Designing a nanobody against a DUF5069 domain protein

How does a binder fit a surface where acidic, basic and hydrophobic side chains lie close together? Charges are costly to bury without a partner, while nonpolar groups need a matching shape. A site of loops and helices on a DUF5069 domain-containing protein from Nitrospiraceae poses both problems.

Target sequence: MKEDLDKVKQQARDLRDDKEAPRRPREKLAGYALAARALDKCRATLVGWQGEYLSNCPLDQRWLKFAEIDYQEFRAFVATGATDDEVANWIGQHARKRPQSEIDAWNKKEGAVQLS

Starting nanobody: EVQLVESGGGLVQAGDSLRLSCTASGRTSSIKTVAWFRQAPGKEREFVSVINLRRGSTDYADSVRGRFSISADSAKNTVYLQMNSLKPEDTAVYYCAVSRTPDEYLVLLESYIIHWGQGTQVTVSS

Computed backbone of the complex, before any changes:
Amino acid sequence: MKEDLDKVKQQARDLRDDKEAPRRPREKLAGYALAARALDKCRATLVGWQGEYLSNCPLDQRWLKFAEIDYQEFRAFVATGATDDEVANWIGQHARKRPQSEIDAWNKKEGAVQLS
Amino acid sequence: EVQLVESGGGLVQAGDSLRLSCTASGRTSSIKTVAWFRQAPGKEREFVSVINLRRGSTDYADSVRGRFSISADSAKNTVYLQMNSLKPEDTAVYYCAVSRTPDEYLVLLESYIIHWGQGTQVTVSS
């Protein structure tokens, strides 16, 4: 069952008209850079608060492809109104298993996007 | 349609400063982010700096962080790049670029840029 868009709305950032911004690329969720940002855009999109931000954009896909997570499955779980901790647990269960050193290297080089 | 005019380039010595300007005209109300890129001879174009015009948030390539500063004057439809402590490796044609996306991190992918300026040459002699 299962969607709870009221709970999604309680946790979403309002990205319309640059009122707020998604979390920065370096901010981690479940140990991955970009994932917190992808969650913010996904929640906002589910409740019509995305403004001109794009969920499932090329940067979101950079993380999703590294983790081998399907966007529609991620979005469906987020639509239940899951908290950050619940989403982090879900990511941990559904992501490809990798040594932590591999995740750290990806975060530093590919995931941060911070212009270095 | 949007038109962009860069100015302020020139020949300077290492350690000098320059200020580049990028002035937009035409249909400017849709512009949300402005970036500077540069291209040295024989190299790929690279990102330099970006500003989100409404939030005022900025970011920089590591090679220029602490030396370059981006700012905007909305009354003049102008974005500036203040370049301090210039080095020979800063020699390049500098381009301003604009996007409709508020997401300054997407502008780095260049596919979200709607217009490029013609460029202004900066040459830093050793």

Numbering is sequential along each chain, not by an antibody scheme. Every structure and outcome here is computed, and none is measured in a laboratory.

At the start, the nanobody's binding loops CDR1 and CDR2 meet the target's charged Asp18, Arg24 and Glu52, while CDR3 reaches Arg37, Lys41 and a nonpolar patch around Pro58. Each mutant alters the parent sequence, meaning the best nanobody so far, and its substitutions carry forward only if it scores above that parent.

What does Ser111→Lys do in CDR3?

Prediction: binding is essentially unchanged. Serine has no lasting contact, and lysine only grazes the target's Pro58, so the added charge appears to find no partner. Ser111 stays.

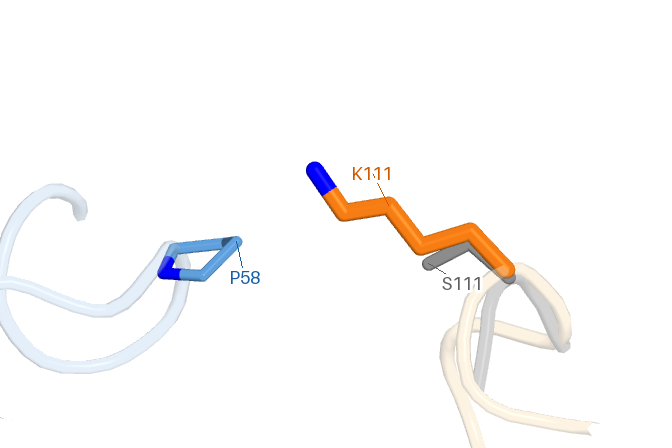
Ser111→Lys near Pro58, with the old side chain in gray, the new one in orange and the target in blue. Only one of the repeated predictions is pictured each time, with dashes for its possible hydrogen bonds; the text goes by what most predictions agree on, which may be fewer bonds.

How does Val50→Ala/Asp59→Tyr/Tyr105→His fare, spanning CDR2 and CDR3?

Prediction: a large loss. In the parent, Asp59 forms a salt bridge with the target's Arg24, while Tyr105 hydrogen-bonds to that arginine and lies against Pro25, Arg37 and Val113. Val50 has no regular partner on the target. The mutant cannot be placed reliably, and the loss cannot be assigned to any one substitution.

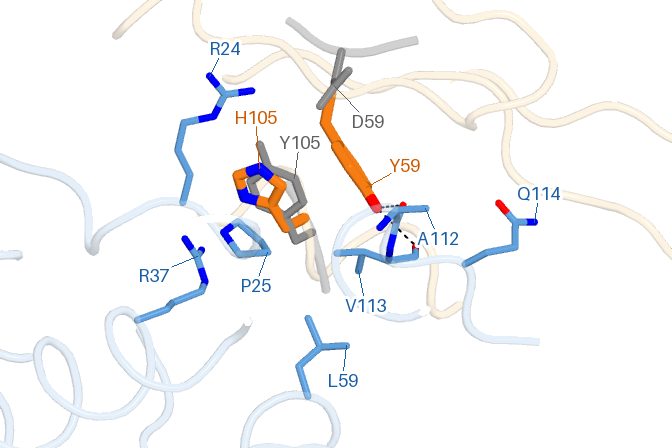
Tyr105→His and Asp59→Tyr beside target residues including Arg24, Pro25, Arg37 and Val113.

What follows from Pro102→Val in CDR3?

Prediction: binding improves, and Val102 joins the parent sequence. Both side chains rest on the target's Glu52 and Tyr53, so local contacts do not explain the gain, though removing proline's ring may let the loop settle differently. Elsewhere, the nanobody's Thr58 gains a backbone hydrogen bond to target Arg24, while Arg54 loses its bond to target Asp17 and Tyr112 eases off target Leu54.

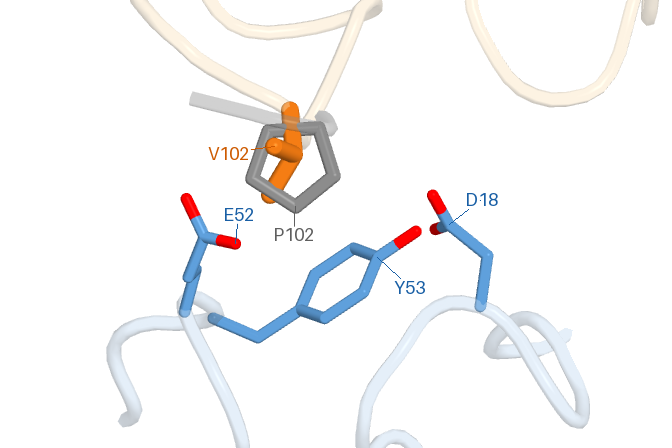
Pro102→Val with the target's Asp18, Glu52 and Tyr53.

What about exchanging isomers in CDR3, with Leu106→Ile?

Prediction: the mutant scores below the parent. Either residue touches the target's Cys57, and the nanobody's Asp62 even gains a salt bridge to target Arg26. The contacts leave the loss unexplained, but isoleucine branches closer to the backbone and may fit less comfortably.

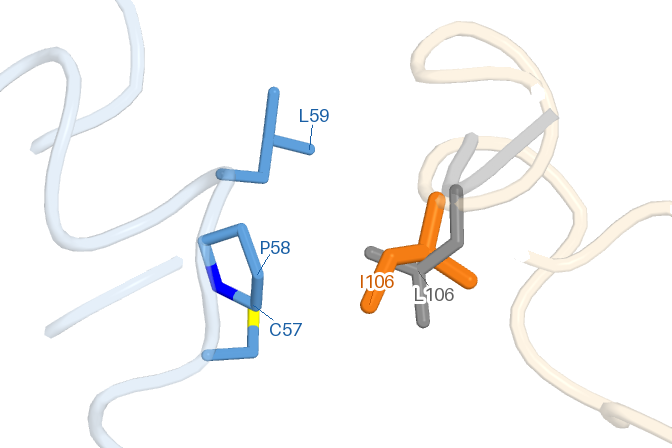
Leu106→Ile with the target's Cys57, Pro58 and Leu59.

What happens with Arg55→Pro/Glu104→Gln/Tyr112→His, in CDR2 and CDR3?

Prediction: binding is greatly reduced, with no dependable arrangement of the complex. The parent's Arg55 forms a salt bridge with the target's Asp18 and a hydrogen bond with Tyr53, and proline can supply neither. Glu104 and Tyr112 only brush the target, making the arginine the likeliest cause, although it is not tested alone.

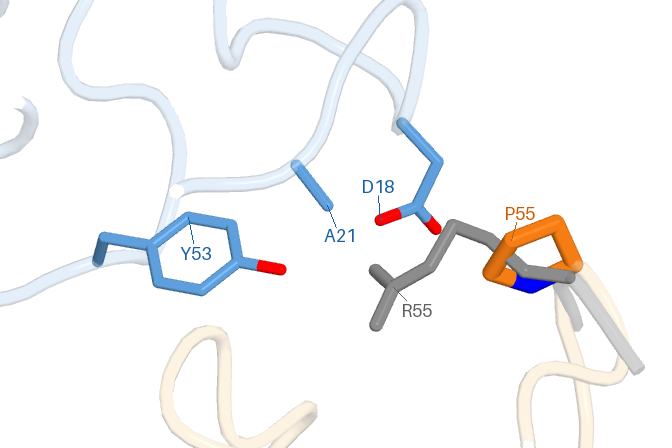
Arg55→Pro laid onto the parent's pose, near the target's Asp18, Ala21 and Tyr53.

How does CDR3 respond to Asp103→Tyr/Tyr105→Ile/Tyr112→Ser?

Prediction: this mutant scores far below the parent, and its placement is uncertain. Asp103 normally pairs with the target's Arg37 and Lys41, and Tyr105 lies against Pro25 and Arg37, whereas Tyr112 hardly engages. Removing both an acid and a ring from this basic region is a plausible cause.

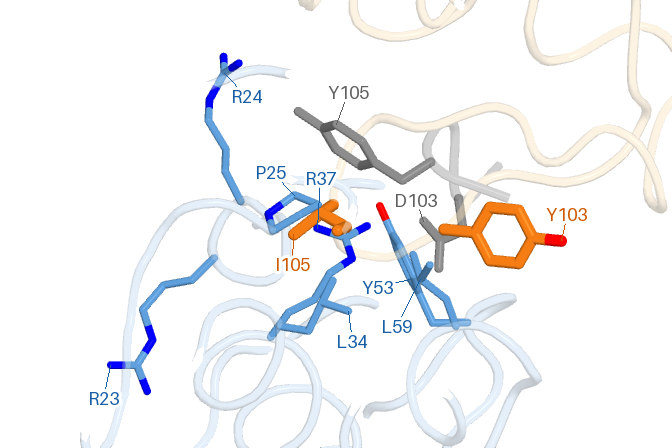
Tyr105→Ile and Asp103→Tyr laid onto the parent's pose, near target residues including Pro25, Arg37 and Tyr53.

What does a polar side chain do in CDR3, as in Leu106→Asn?

Prediction: a loss. Leucine sits against the target's Cys57, but asparagine keeps no stable contact. Since the two are similar in size, this spot seems to prefer nonpolar chemistry.

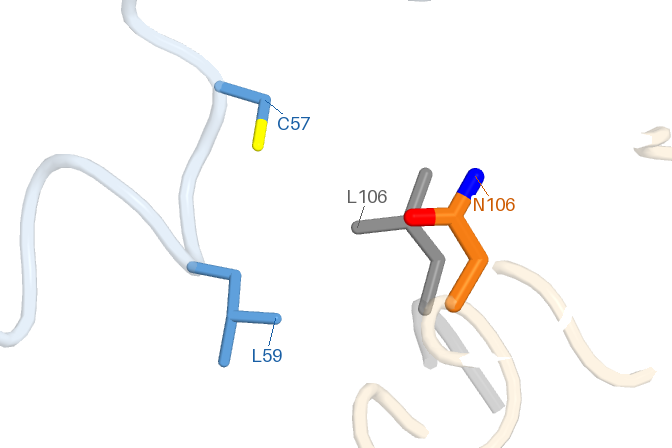
Leu106→Asn with the target's Cys57 and Leu59.

What comes of reshaping CDR3 with Leu106→Met/Leu108→Ile/Leu109→Phe?

Prediction: a gain, and all three substitutions carry forward. Met106 reaches the target's Pro58 as well as Cys57. Ile108 settles against target Val113, whereas leucine only skimmed Arg62, and Phe109 keeps the contacts with target Pro58 and Leu59. The nonpolar surface is probably better covered, though the credit cannot be divided.

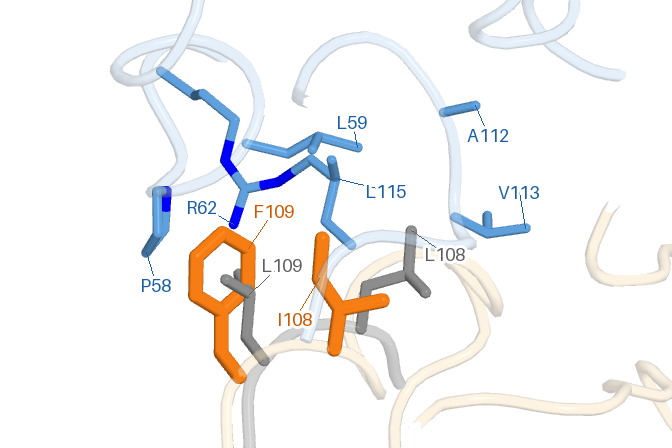
Leu108→Ile and Leu109→Phe beside target residues including Pro58, Leu59, Arg62 and Val113.

In this new parent, what does Met106→Val do?

Prediction: binding is reduced. Methionine's packing against the target's Cys57 and Pro58 gives way to glancing contact with Cys57 and Leu59. Valine seems too short, and it shares isoleucine's early branch.

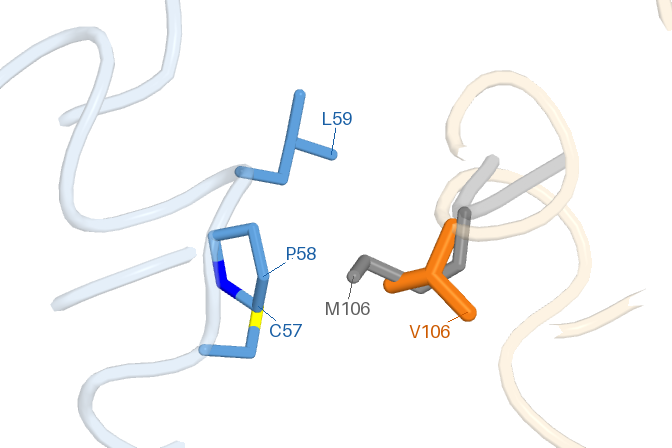
Met106→Val with the target's Cys57, Pro58 and Leu59.

How does Tyr105→His in CDR3 behave on its own?

Prediction: it scores below the parent. Histidine still meets the target's Pro25 and Val113 but loses the hydrogen bond to Arg24 and the packing against Arg37. Tyrosine's longer reach and hydroxyl apparently suit this partly polar spot.

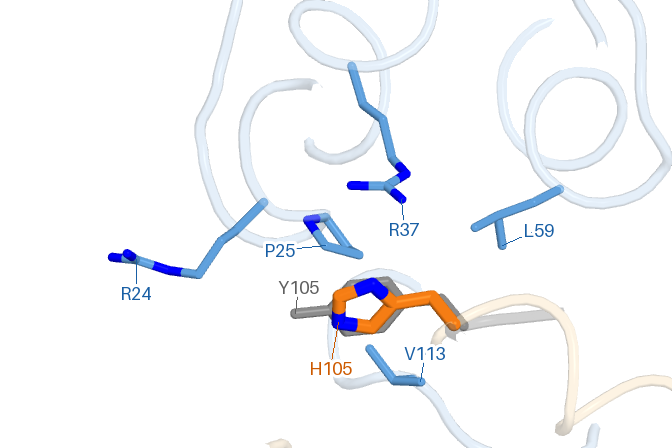
Tyr105→His beside target residues including Arg24, Pro25, Arg37 and Val113.

What if CDR3 takes a large ring, through Met106→Trp?

Prediction: a large loss. Tryptophan keeps the target's Cys57 but trades Pro58 for Leu54, and the nanobody's framework residue Phe37 now meets target Leu115. The bulk may shift the whole nanobody, so new contacts need not mean a better fit.

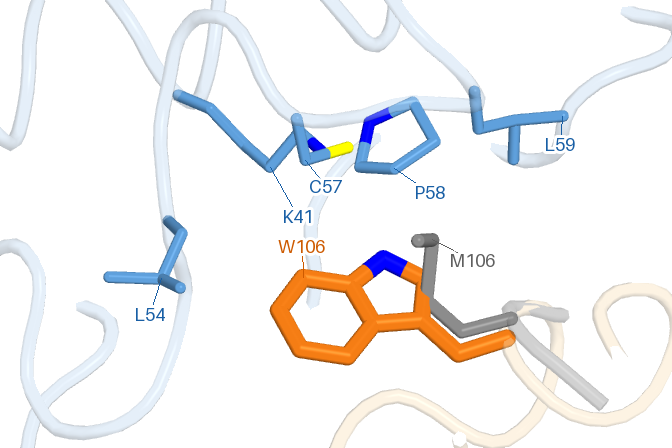
Met106→Trp beside target residues including Leu54, Cys57 and Pro58.

What is the effect of Lys32→Ala/Arg54→Glu/Thr58→Tyr, in CDR1 and CDR2?

Prediction: binding falls sharply, and no reliable complex emerges. In the parent, Lys32 pairs with the target's Glu52, Arg54 pairs with both Asp18 and Glu52, and Thr58 makes its backbone bond to Arg24. A glutamate facing those acids could be repelled, but either accompanying substitution could also be responsible.

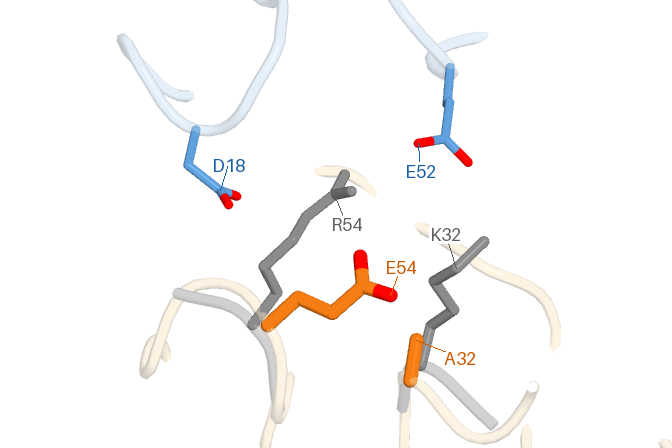
Arg54→Glu and Lys32→Ala laid onto the parent's pose, near the target's Asp18 and Glu52.

Where does Arg54→Tyr alone, in CDR2, leave the design?

Prediction: about level with the parent, which keeps Arg54. Tyrosine gives up the salt bridges to the target's Asp18 and Glu52 and merely brushes Asp18. Those bridges appear dispensable, perhaps because water competes for the charges.

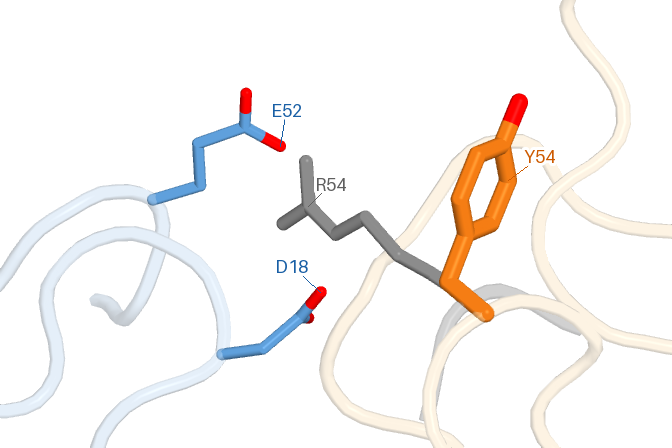
Arg54→Tyr with the target's Asp18 and Glu52.

How does CDR2 take Arg54→Ser/Arg55→Ile/Thr58→Ser?

Prediction: the mutant scores far below the parent. Ser54 and Ile55 make only faint contact, losing Arg54's salt bridges and Arg55's hydrogen bond to the target's Tyr53, while Ser58 preserves the backbone bond to target Arg24. Because position 54 tolerates tyrosine, suspicion falls on losing Arg55, or both arginines together.

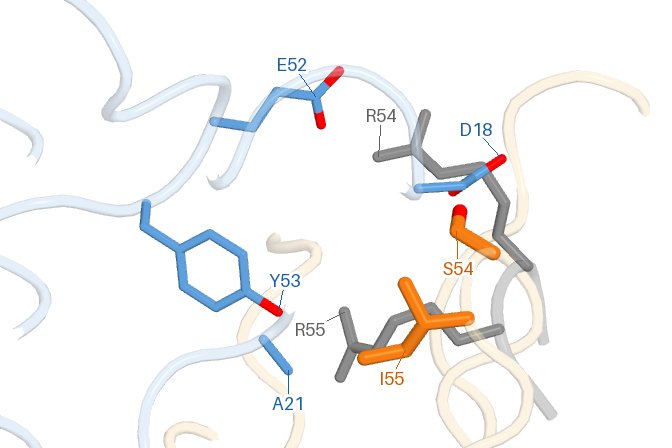
Arg55→Ile and Arg54→Ser with the target's Asp18, Ala21, Glu52 and Tyr53.

What about Arg54→Tyr/Val102→Arg/Asp103→Leu, across CDR2 and CDR3?

Prediction: a large loss, with no trustworthy placement. Arg54→Tyr is neutral alone, which points toward the CDR3 pair. Leucine cannot replace Asp103's salt bridges to the target's Arg37 and Lys41, and arginine may crowd the place where Val102 meets target Glu52 and Tyr53.

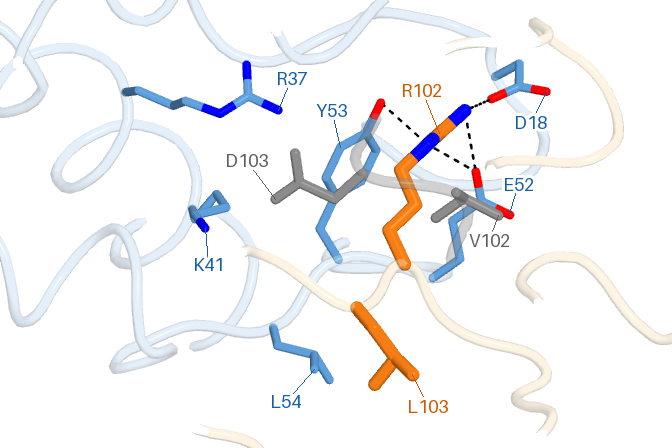
Val102→Arg and Asp103→Leu beside target residues including Arg37, Lys41, Glu52 and Tyr53.

What does Thr58→Tyr in CDR2 do by itself?

Prediction: binding is greatly reduced, and the nanobody finds no convincing position. Threonine's bond to the target's Arg24 runs through the backbone, so lost side-chain contacts offer no explanation, though a large ring might distort the local structure. This substitution could also account for the earlier Lys32→Ala/Arg54→Glu/Thr58→Tyr result without any charge repulsion.

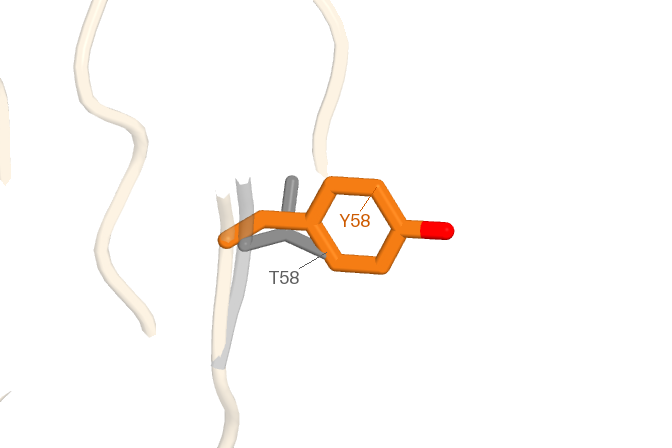
Thr58→Tyr laid onto the parent's pose, with no target residue near enough to draw.

What follows from Glu104→Met in CDR3?

Prediction: it scores above the parent and is kept. Glutamate has no persistent contact, and methionine only grazes the target's Arg24, so the benefit may be indirect. The nanobody's Arg55 exchanges its hydrogen bond to target Tyr53 for bonds to the backbone of Asp18 and Lys19, and now lies against Glu20. Meanwhile, Lys32 loses its salt bridge to target Glu52.

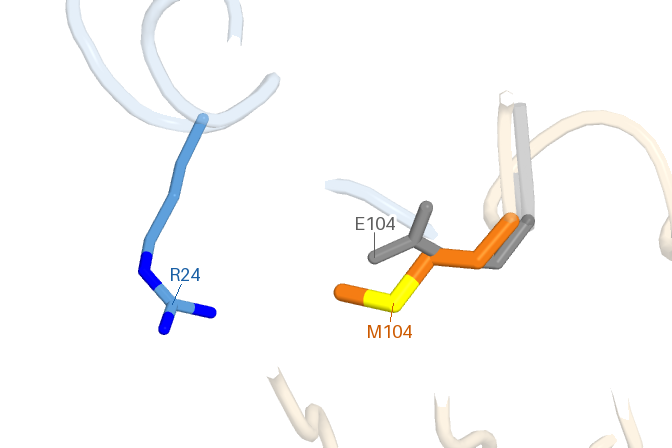
Glu104→Met with the target's Arg24.

The best design overall carries Pro102→Val/Glu104→Met/Leu106→Met/Leu108→Ile/Leu109→Phe, all in CDR3. Its predicted binding is greatly improved over the start, and its interface is modelled with confidence.

Final nanobody: EVQLVESGGGLVQAGDSLRLSCTASGRTSSIKTVAWFRQAPGKEREFVSVINLRRGSTDYADSVRGRFSISADSAKNTVYLQMNSLKPEDTAVYYCAVSRTVDMYMVIFESYIIHWGQGTQVTVSS

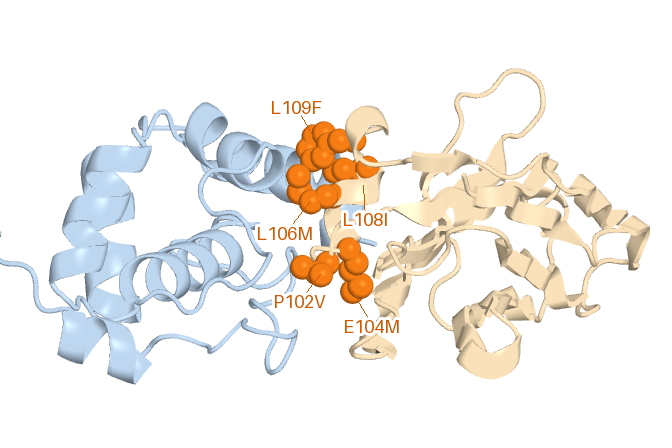
The whole final complex, with the target in pale blue, the nanobody in pale orange and side chains that differ from the start as orange spheres.

Against this target, the predictions favor matched charges beside well-fitted hydrophobic packing. On the polar side, they favor Asp103 facing the target's Arg37 and Lys41, Asp59 facing Arg24 and Arg26, and Arg55 along the loop from Asp18 to Ala21, although these three are varied only in combinations. Tyr105, which combines a hydrogen bond with ring packing, is preferred to histidine, while Arg54 can give way to tyrosine.

On the nonpolar side, they favor Val102 against the target's Glu52 and Tyr53, methionine over glutamate at 104, and Met106, Ile108 and Phe109 together over the target's Cys57, Pro58, Leu59 and Val113. Position 106 appears to want a medium-sized hydrophobic side chain with no branch next to the backbone. The predictions advise against isoleucine, valine, asparagine and especially tryptophan there, against tyrosine at 58, and against combinations that remove Arg55, Asp59 or Asp103.